The target is a PH domain-containing protein from Gammaproteobacteria.

Target sequence: MKLRWSDRSTDDLAEIYWYIARNNPQNAKQWVDKLRKRARDAAHSALIGRIVPELGQADIREVFVEHYRIVYRVEDDGISVLTVFEGHRVLKL

Starting nanobody, numbered sequentially along the chain: AVQLQASGGGFVQPGGSLRLSCAASGFTISDYNTGWFRQAPGKEREFVSAIIRSGNTTYYADSVKGRFTISRDNSKNTVYLQMNSLRAEDTATYYCAANGGYINNQPEDYDYWGQGTQVTVSS

Here is the predicted structure of the unmutated complex.
């Protein structure tokens, strides 16, 4: 199963990394690695993620690491991650 | 073969300027995040600056913010580092590197490395 990252989601991972790394670079790497692992797991079982409630579309799903949302599109051969963000923020696609 | 070629180093007095170039061959530079790292003798390689593959966001080490500017020219497949207000502590070998993941300041996450170019800031 393929895992693809949009330019936006790659930008999101960098933003998360650099925010944490200002005070704790090792923590930042571990956290982003955890987010990436969760996305890899979702690529193996794409329908395990819930339908994003803001959109209500069956092919746009999400999984979580604590209060971070990993929003992805279900594709025939895997997933494409669309954005990654803290859940208190507004979803923007 | 994938190659990065760093150039533009030299001797400069404190307060001076240099522009480094990192020309990519064998791949399209805008498909990768590109970073500049530097290493002084006896010290670990340290992050200087990076530009995200989309080109929209740049990052800088605190020690160079406001003095250095990273940029990219996709038509020339080249990333640049404009270094202004140079100081003795900027003396190092400068390396450019590329990674296909997310942009960060960890040298071990960069897959392709150029040969270094020497920058020496001295009176």
């Amino acid at each position: 199963m393929k895992l693809r990252w949009s330019d936006r989601s790659t930008d999101d991972l960098a933003e998360i990394y650099w925010y944490i790394a200002r005070n704790n670079p090792q923590n930042a790497k571990q956290w982003v690695d955890k987010l990436r692992k969760r996305a890899r797991d979702a690529a193996h079982s794409a329908l395990i993620g819930r339908i994003v409630p803001e959109l209500g579309q069956a092919d746009i799903r999400e999984v979580f690491v604590e209060h971070y949302r990993i929003v992805y599109r279900v594709e025939d051969d895997g997933i494409s991650v669309l954005t990654v963000f803290e859940g208190h923020r507004v979803l923007k696609l | 073969a994938v190659q990065l070629q760093a150039s533009g180093g030299g001797f400069v007095q404190p307060g001076g300027s240099l522009r480094l170039s990192c020309a990519a061959s064998g791949f399209t530079i805008s498909d990768y995040n590109t970073g500049w790292f530097r290493q002084a003798p006896g010290k670990e390689r340290e992050f200087v600056s990076a530009i995200i593959r989309s080109g929209n966001t740049t990052y800088y080490a605190d020690s160079v913010k406001g003095r250095f500017t990273i940029s990219r020219d996709n038509s020339k497949n080249t990333v640049y580092l404009q270094m202004n207000s140079l100081r003795a502590e900027d003396t190092a070998t400068y390396y450019c590197a590329a990674n296909g993941g997310y942009i960060n300041n960890q040298p071990e996450d960069y897959d392709y490395w150029g040969q270094g170019t020497q920058v020496t800031v001295s009176s």

All structures and outcomes here are computational predictions, and none has been confirmed by experiment.

The first trial changes the binder's tyrosine 102 to glutamate, in CDR3, and is predicted to be strongly deleterious. Tyr102 lies against the target's Leu13, Tyr17, Val32 and Arg36, whereas the variant has no reliable placement on the target. A short, charged side chain is probably a poor cover for this largely nonpolar patch, even with an arginine nearby.

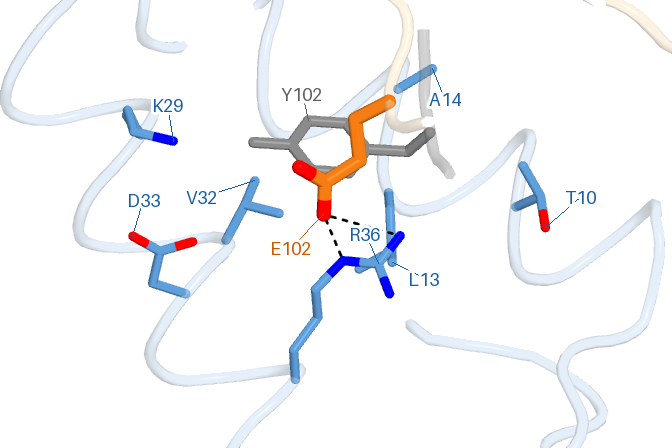
Tyrosine 102 to glutamate near target Leu13, Val32 and Arg36, with the old side chain gray, the new one orange and target residues blue. These views use one predicted model apiece and draw its polar contacts as dashes; only those that persist from model to model count as bonds in the text.

With asparagine 105 to phenylalanine, also in CDR3, the modelled interface deteriorates sharply. Asn105 hydrogen-bonds to target Tyr17 and rests against both Tyr17 and Trp18. The variant's position is uncertain, but a bulky ring with no hydrogen-bonding group plausibly fits this spot badly.

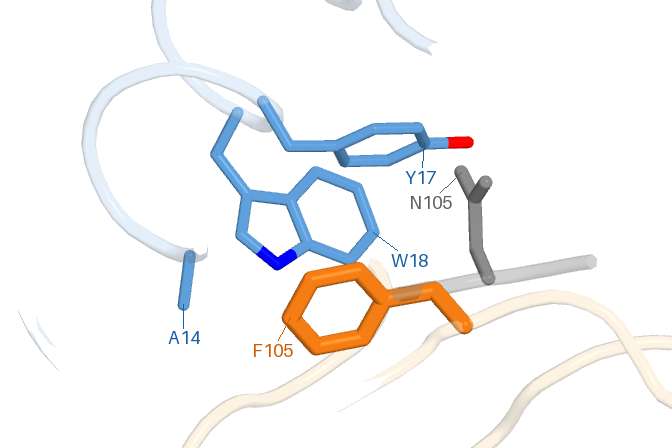
Asparagine 105 to phenylalanine, beside target Ala14, Tyr17 and Trp18.

In CDR2, arginine 53 to histidine is predicted to be neutral. Arg53 forms a salt bridge with target Asp7, while histidine only grazes Asp7 and Asp11. The salt bridge therefore seems dispensable in this case, but nothing is gained, and the parent sequence, meaning the best design so far, keeps arginine.

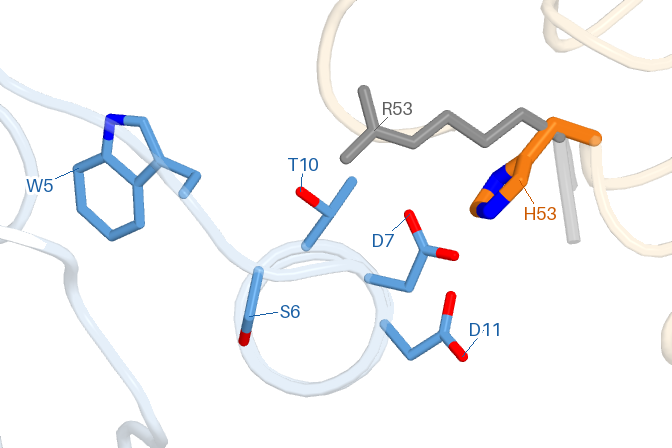
Arginine 53 to histidine, near target Asp7 and Asp11.

Changing tyrosine 102 to phenylalanine is predicted to weaken binding. The substitution keeps the ring that meets target Leu13, Tyr17, Val32 and Arg36, yet no dependable complex emerges. Only the hydroxyl is removed, which suggests that it matters, although the parent's contacts do not show why.

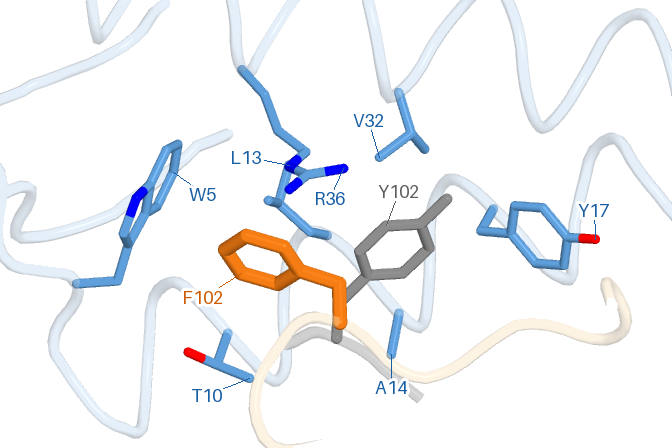
Tyrosine 102 to phenylalanine, among target Leu13, Tyr17, Val32 and Arg36.

The next trial combines isoleucine 52 to arginine in CDR2 with asparagine 105 to proline, and the modelled interface deteriorates. In the parent sequence, Ile52 touches target Asp11 and Asn105 hydrogen-bonds to target Tyr17; the variant cannot be placed with confidence. Proline removes the side-chain amide and constrains the backbone, but this trial cannot separate the two substitutions.

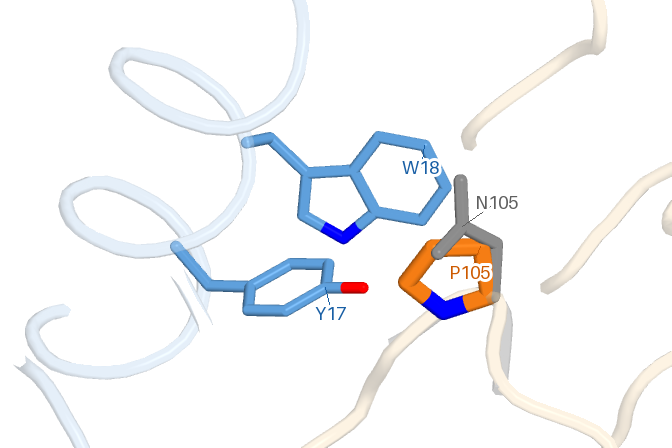
Asparagine 105 to proline near target Tyr17 and Trp18, with the variant laid onto the parent's pose.

Glutamine 106 to methionine, in CDR3, leaves predicted binding about the same. A hydrogen bond to target Tyr17 gives way to packing against Tyr17 and Lys29, and the binder's Ser54 comes to touch target Asp7. The new packing may offset the lost bond. The substitution is not carried forward.

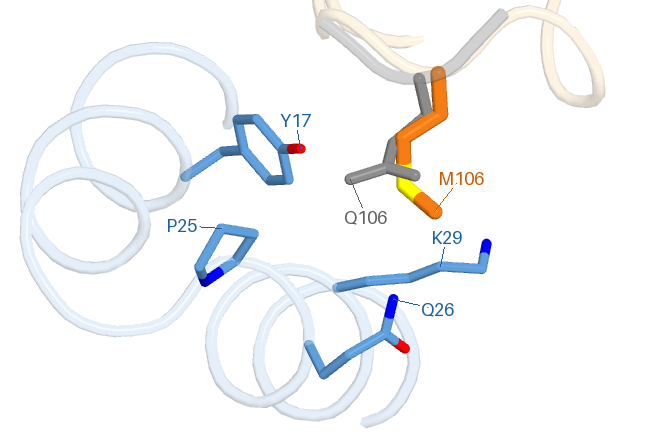
Glutamine 106 to methionine, beside target Tyr17 and Lys29.

Arginine 53 to leucine is predicted to weaken binding greatly. Leucine cannot form the salt bridge to target Asp7, and the binder finds no convincing orientation. Since histidine is tolerated, the trouble may be a wholly nonpolar side chain next to an acidic surface.

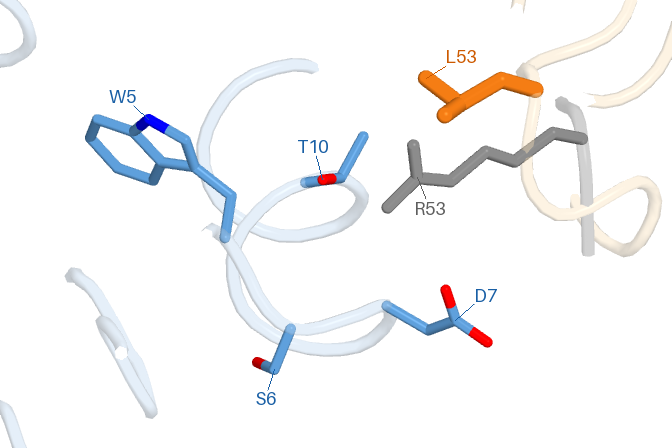
Arginine 53 to leucine, near target Trp5, Asp7 and Thr10.

For tyrosine 102 to tryptophan, the prediction is strongly deleterious. The tyrosine's fit against target Leu13, Tyr17, Val32 and Arg36 is replaced by no trustworthy arrangement. Aromatic character alone appears insufficient, and the double ring may be too large for the space.

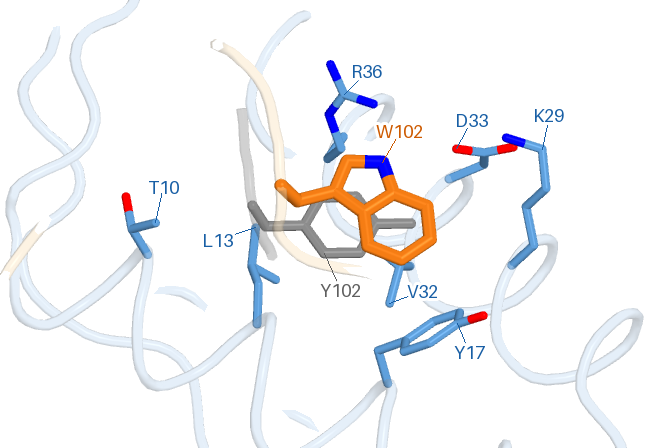
Tyrosine 102 to tryptophan, among target Leu13, Tyr17, Val32 and Arg36.

When tyrosine 59 to leucine, in CDR2, accompanies tyrosine 102 to phenylalanine, the modelled interface deteriorates severely. The parent's Tyr59 leans on target Trp18 and its Tyr102 covers the patch around Leu13, while the variant's contacts are unresolved. The loss exceeds that from phenylalanine alone, suggesting that leucine adds a cost of its own.

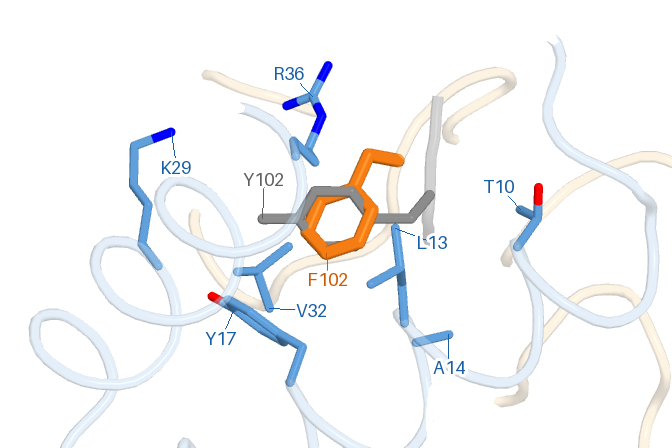
Tyrosine 102 to phenylalanine in the double variant, near target Leu13, Tyr17 and Val32.

Tyrosine 102 to asparagine is predicted to be deleterious. No well-defined complex results, and a small amide probably cannot span the surface from target Leu13 to Val32 as the ring does. Polarity without the ring seems no substitute for tyrosine.

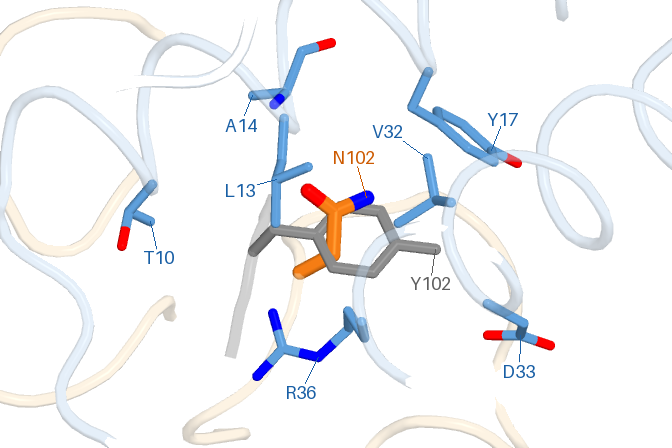
Tyrosine 102 to asparagine, among target Leu13, Tyr17, Val32 and Arg36.

Changing tyrosine 59 to isoleucine is predicted to weaken binding substantially. With the ring that meets target Trp18 gone, the binder's placement becomes uncertain. Isoleucine is hydrophobic, but its branched shape may not reproduce the contact between two aromatic side chains.

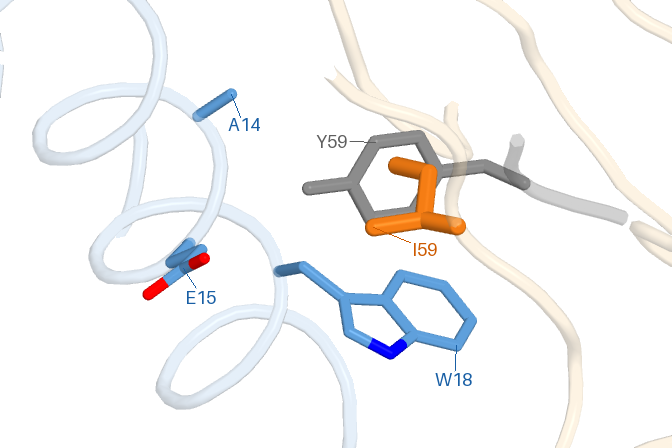
Tyrosine 59 to isoleucine, beside target Ala14, Glu15 and Trp18.

With tyrosine 59 to aspartate, the modelled interface deteriorates greatly. There is again no reliable structure to inspect. Aspartate offers little surface for packing against target Trp18, and its charge may be unwelcome near target Glu15.

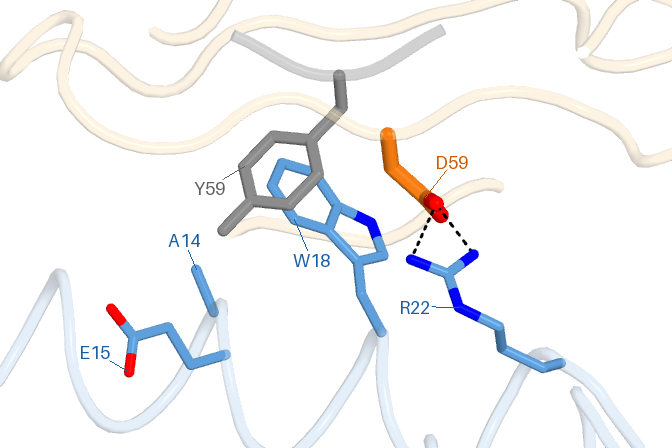
Tyrosine 59 to aspartate, near target Glu15, Trp18 and Arg22.

Arginine 53 to glutamine is predicted to be deleterious. The uncharged amide cannot keep the salt bridge to target Asp7, and the variant lacks a settled position. Polarity alone thus seems insufficient, and the contacts do not explain why histidine fares better.

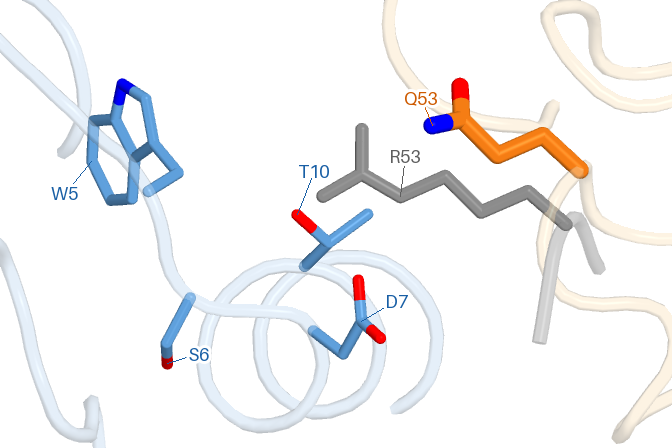
Arginine 53 to glutamine, near target Trp5, Asp7 and Thr10.

In CDR3, isoleucine 103 to valine is predicted to strengthen binding greatly. Both residues hydrogen-bond to target Trp18 through the backbone. Elsewhere, the binder's Ser54 gains contact with target Asp7, and its Tyr59 with target Ala14. Trimming one carbon may let the nanobody sit more snugly against the helix. This variant becomes the parent sequence.

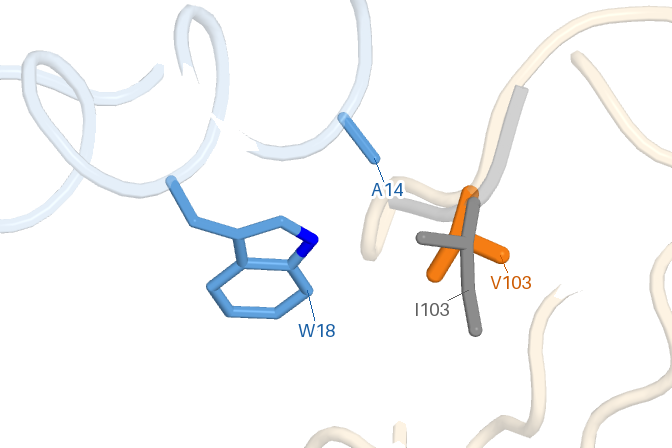
Isoleucine 103 to valine, beside target Ala14 and Trp18.

On this background, isoleucine 52 to arginine is predicted to be neutral. Where isoleucine simply touches target Asp11, arginine adds a hydrogen bond to its backbone and salt bridges to Asp11 and Glu15. The binder's Tyr102 also reaches target Ala14. However, its Arg53 loses a hydrogen bond to the backbone of target Trp5, and the new Ser54 and Tyr59 contacts disappear. Gains and losses apparently cancel, and Ile52 stays.

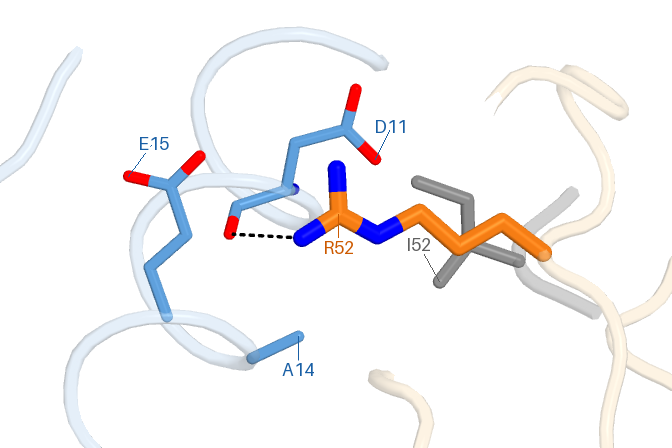
Isoleucine 52 to arginine, near target Asp11, Ala14 and Glu15.

Pairing asparagine 104 to threonine with asparagine 105 to serine, both in CDR3, is predicted to weaken binding. Thr104 still rests on target Tyr17. Ser105 keeps the hydrogen bond to Tyr17 and the contact with Trp18 but no longer packs against Tyr17, and the binder's Gln106 loses its hydrogen bond to that residue. A looser hold on Tyr17 may be responsible, though neither substitution is isolated.

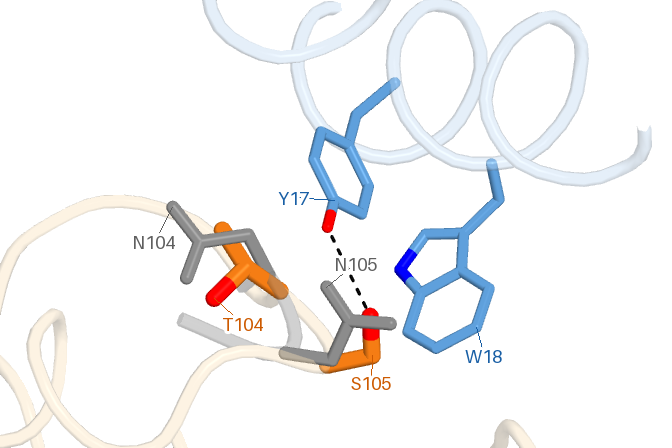
Asparagine 104 to threonine and asparagine 105 to serine, beside target Tyr17 and Trp18.

Asparagine 104 to threonine together with glutamine 106 to leucine makes little difference to predicted binding. Thr104 stays against target Tyr17, while Leu106 trades the hydrogen bond to Tyr17 for contact with Lys29. The binder's Asn56 gains a hydrogen bond to target Asp11, but its Tyr59 and Asn105 lose packing against target Ala14 and Tyr17, respectively. These shifts seem to balance, and the parent sequence stands.

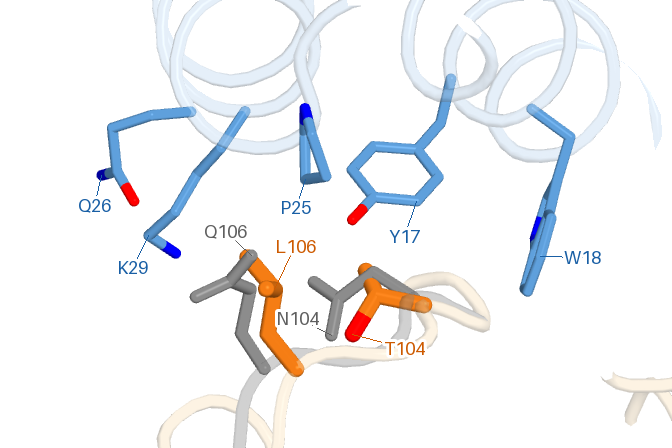
Asparagine 104 to threonine and glutamine 106 to leucine, near target Tyr17 and Lys29.

With asparagine 56 to glycine in CDR2 and asparagine 105 to serine, the modelled interface improves. Asn56 only brushes target Asp11, and glycine makes no lasting contact. Ser105 keeps a hydrogen bond to target Tyr17, adds a backbone one, and lies against both Tyr17 and Trp18. The extra bond may help, as may glycine's flexibility, but serine also appears in a deleterious pair, so neither earns the credit alone. Both substitutions enter the parent sequence.

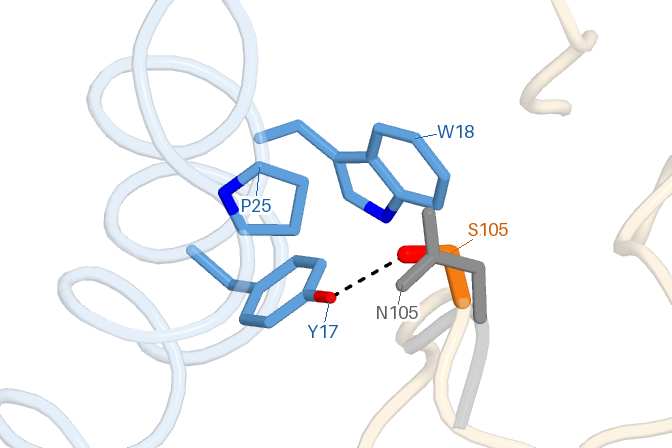
Asparagine 105 to serine, beside target Tyr17, Trp18 and Pro25.

Isoleucine 52 to asparagine is predicted to be beneficial. Simple packing against target Asp11 becomes a hydrogen bond, and the binder's Tyr102 gains contact with target Thr10 and Ala14. The binder's Arg53 loses its bond to the backbone of target Trp5, and its Ser54 leaves Asp7. A compact amide probably suits the carboxylate better than a hydrocarbon does, and the substitution is kept.

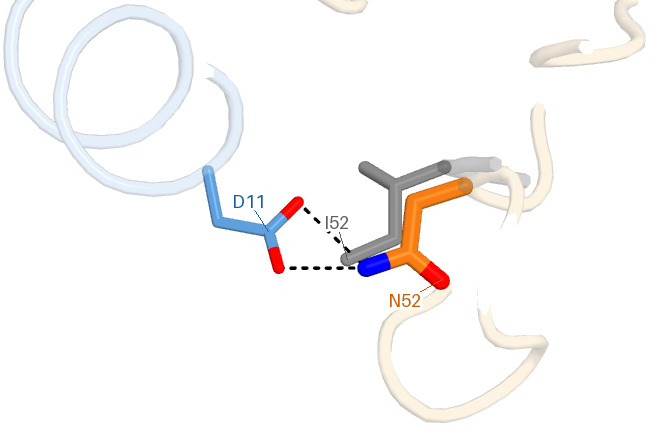
Isoleucine 52 to asparagine, beside target Asp11.

The best design overall carries isoleucine 52 to asparagine, asparagine 56 to glycine, isoleucine 103 to valine and asparagine 105 to serine. Its interface is modelled with confidence and is predicted to be far better than that of the starting nanobody.

Final sequence: AVQLQASGGGFVQPGGSLRLSCAASGFTISDYNTGWFRQAPGKEREFVSAINRSGGTTYYADSVKGRFTISRDNSKNTVYLQMNSLRAEDTATYYCAANGGYVNSQPEDYDYWGQGTQVTVSS

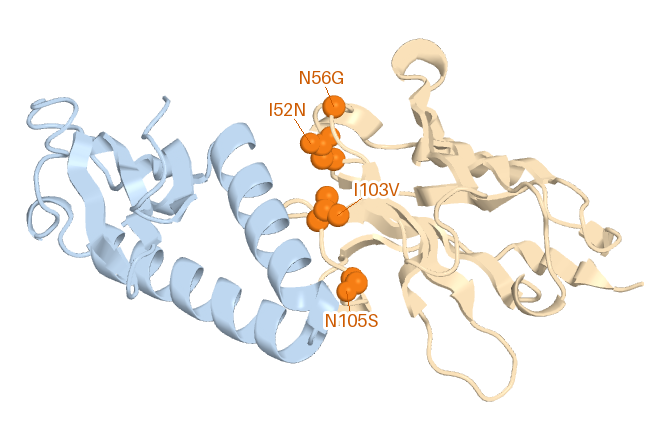
The final complex, with the target pale blue, the binder pale orange and the side chains that differ from the start as orange spheres.

Against this helical site, the predictions favor a binder that keeps two tyrosines. Tyr102 covers target Thr10, Leu13, Ala14, Tyr17, Val32 and Arg36, while Tyr59 joins the framework's Phe47 against target Trp18. In CDR3 they favor valine over isoleucine at 103, where the hydrogen bond to Trp18 involves the backbone. The binder's Asn104, Ser105 and Gln106 gather around target Tyr17, with serine favored only as tested alongside Gly56. Position 106 tolerates methionine, and the binder's Asp109 forms a salt bridge with target Lys29.

Facing the target's acidic residues, the predictions favor Asn52 to hydrogen-bond with Asp11 and Arg53 to pair with Asp7, with histidine tolerated at 53. They disfavor every tested replacement of Tyr59 or Tyr102, phenylalanine at 105, and leucine or glutamine at 53. Extra salt bridges, as with Arg52, need not bring a predicted gain when contacts are lost elsewhere.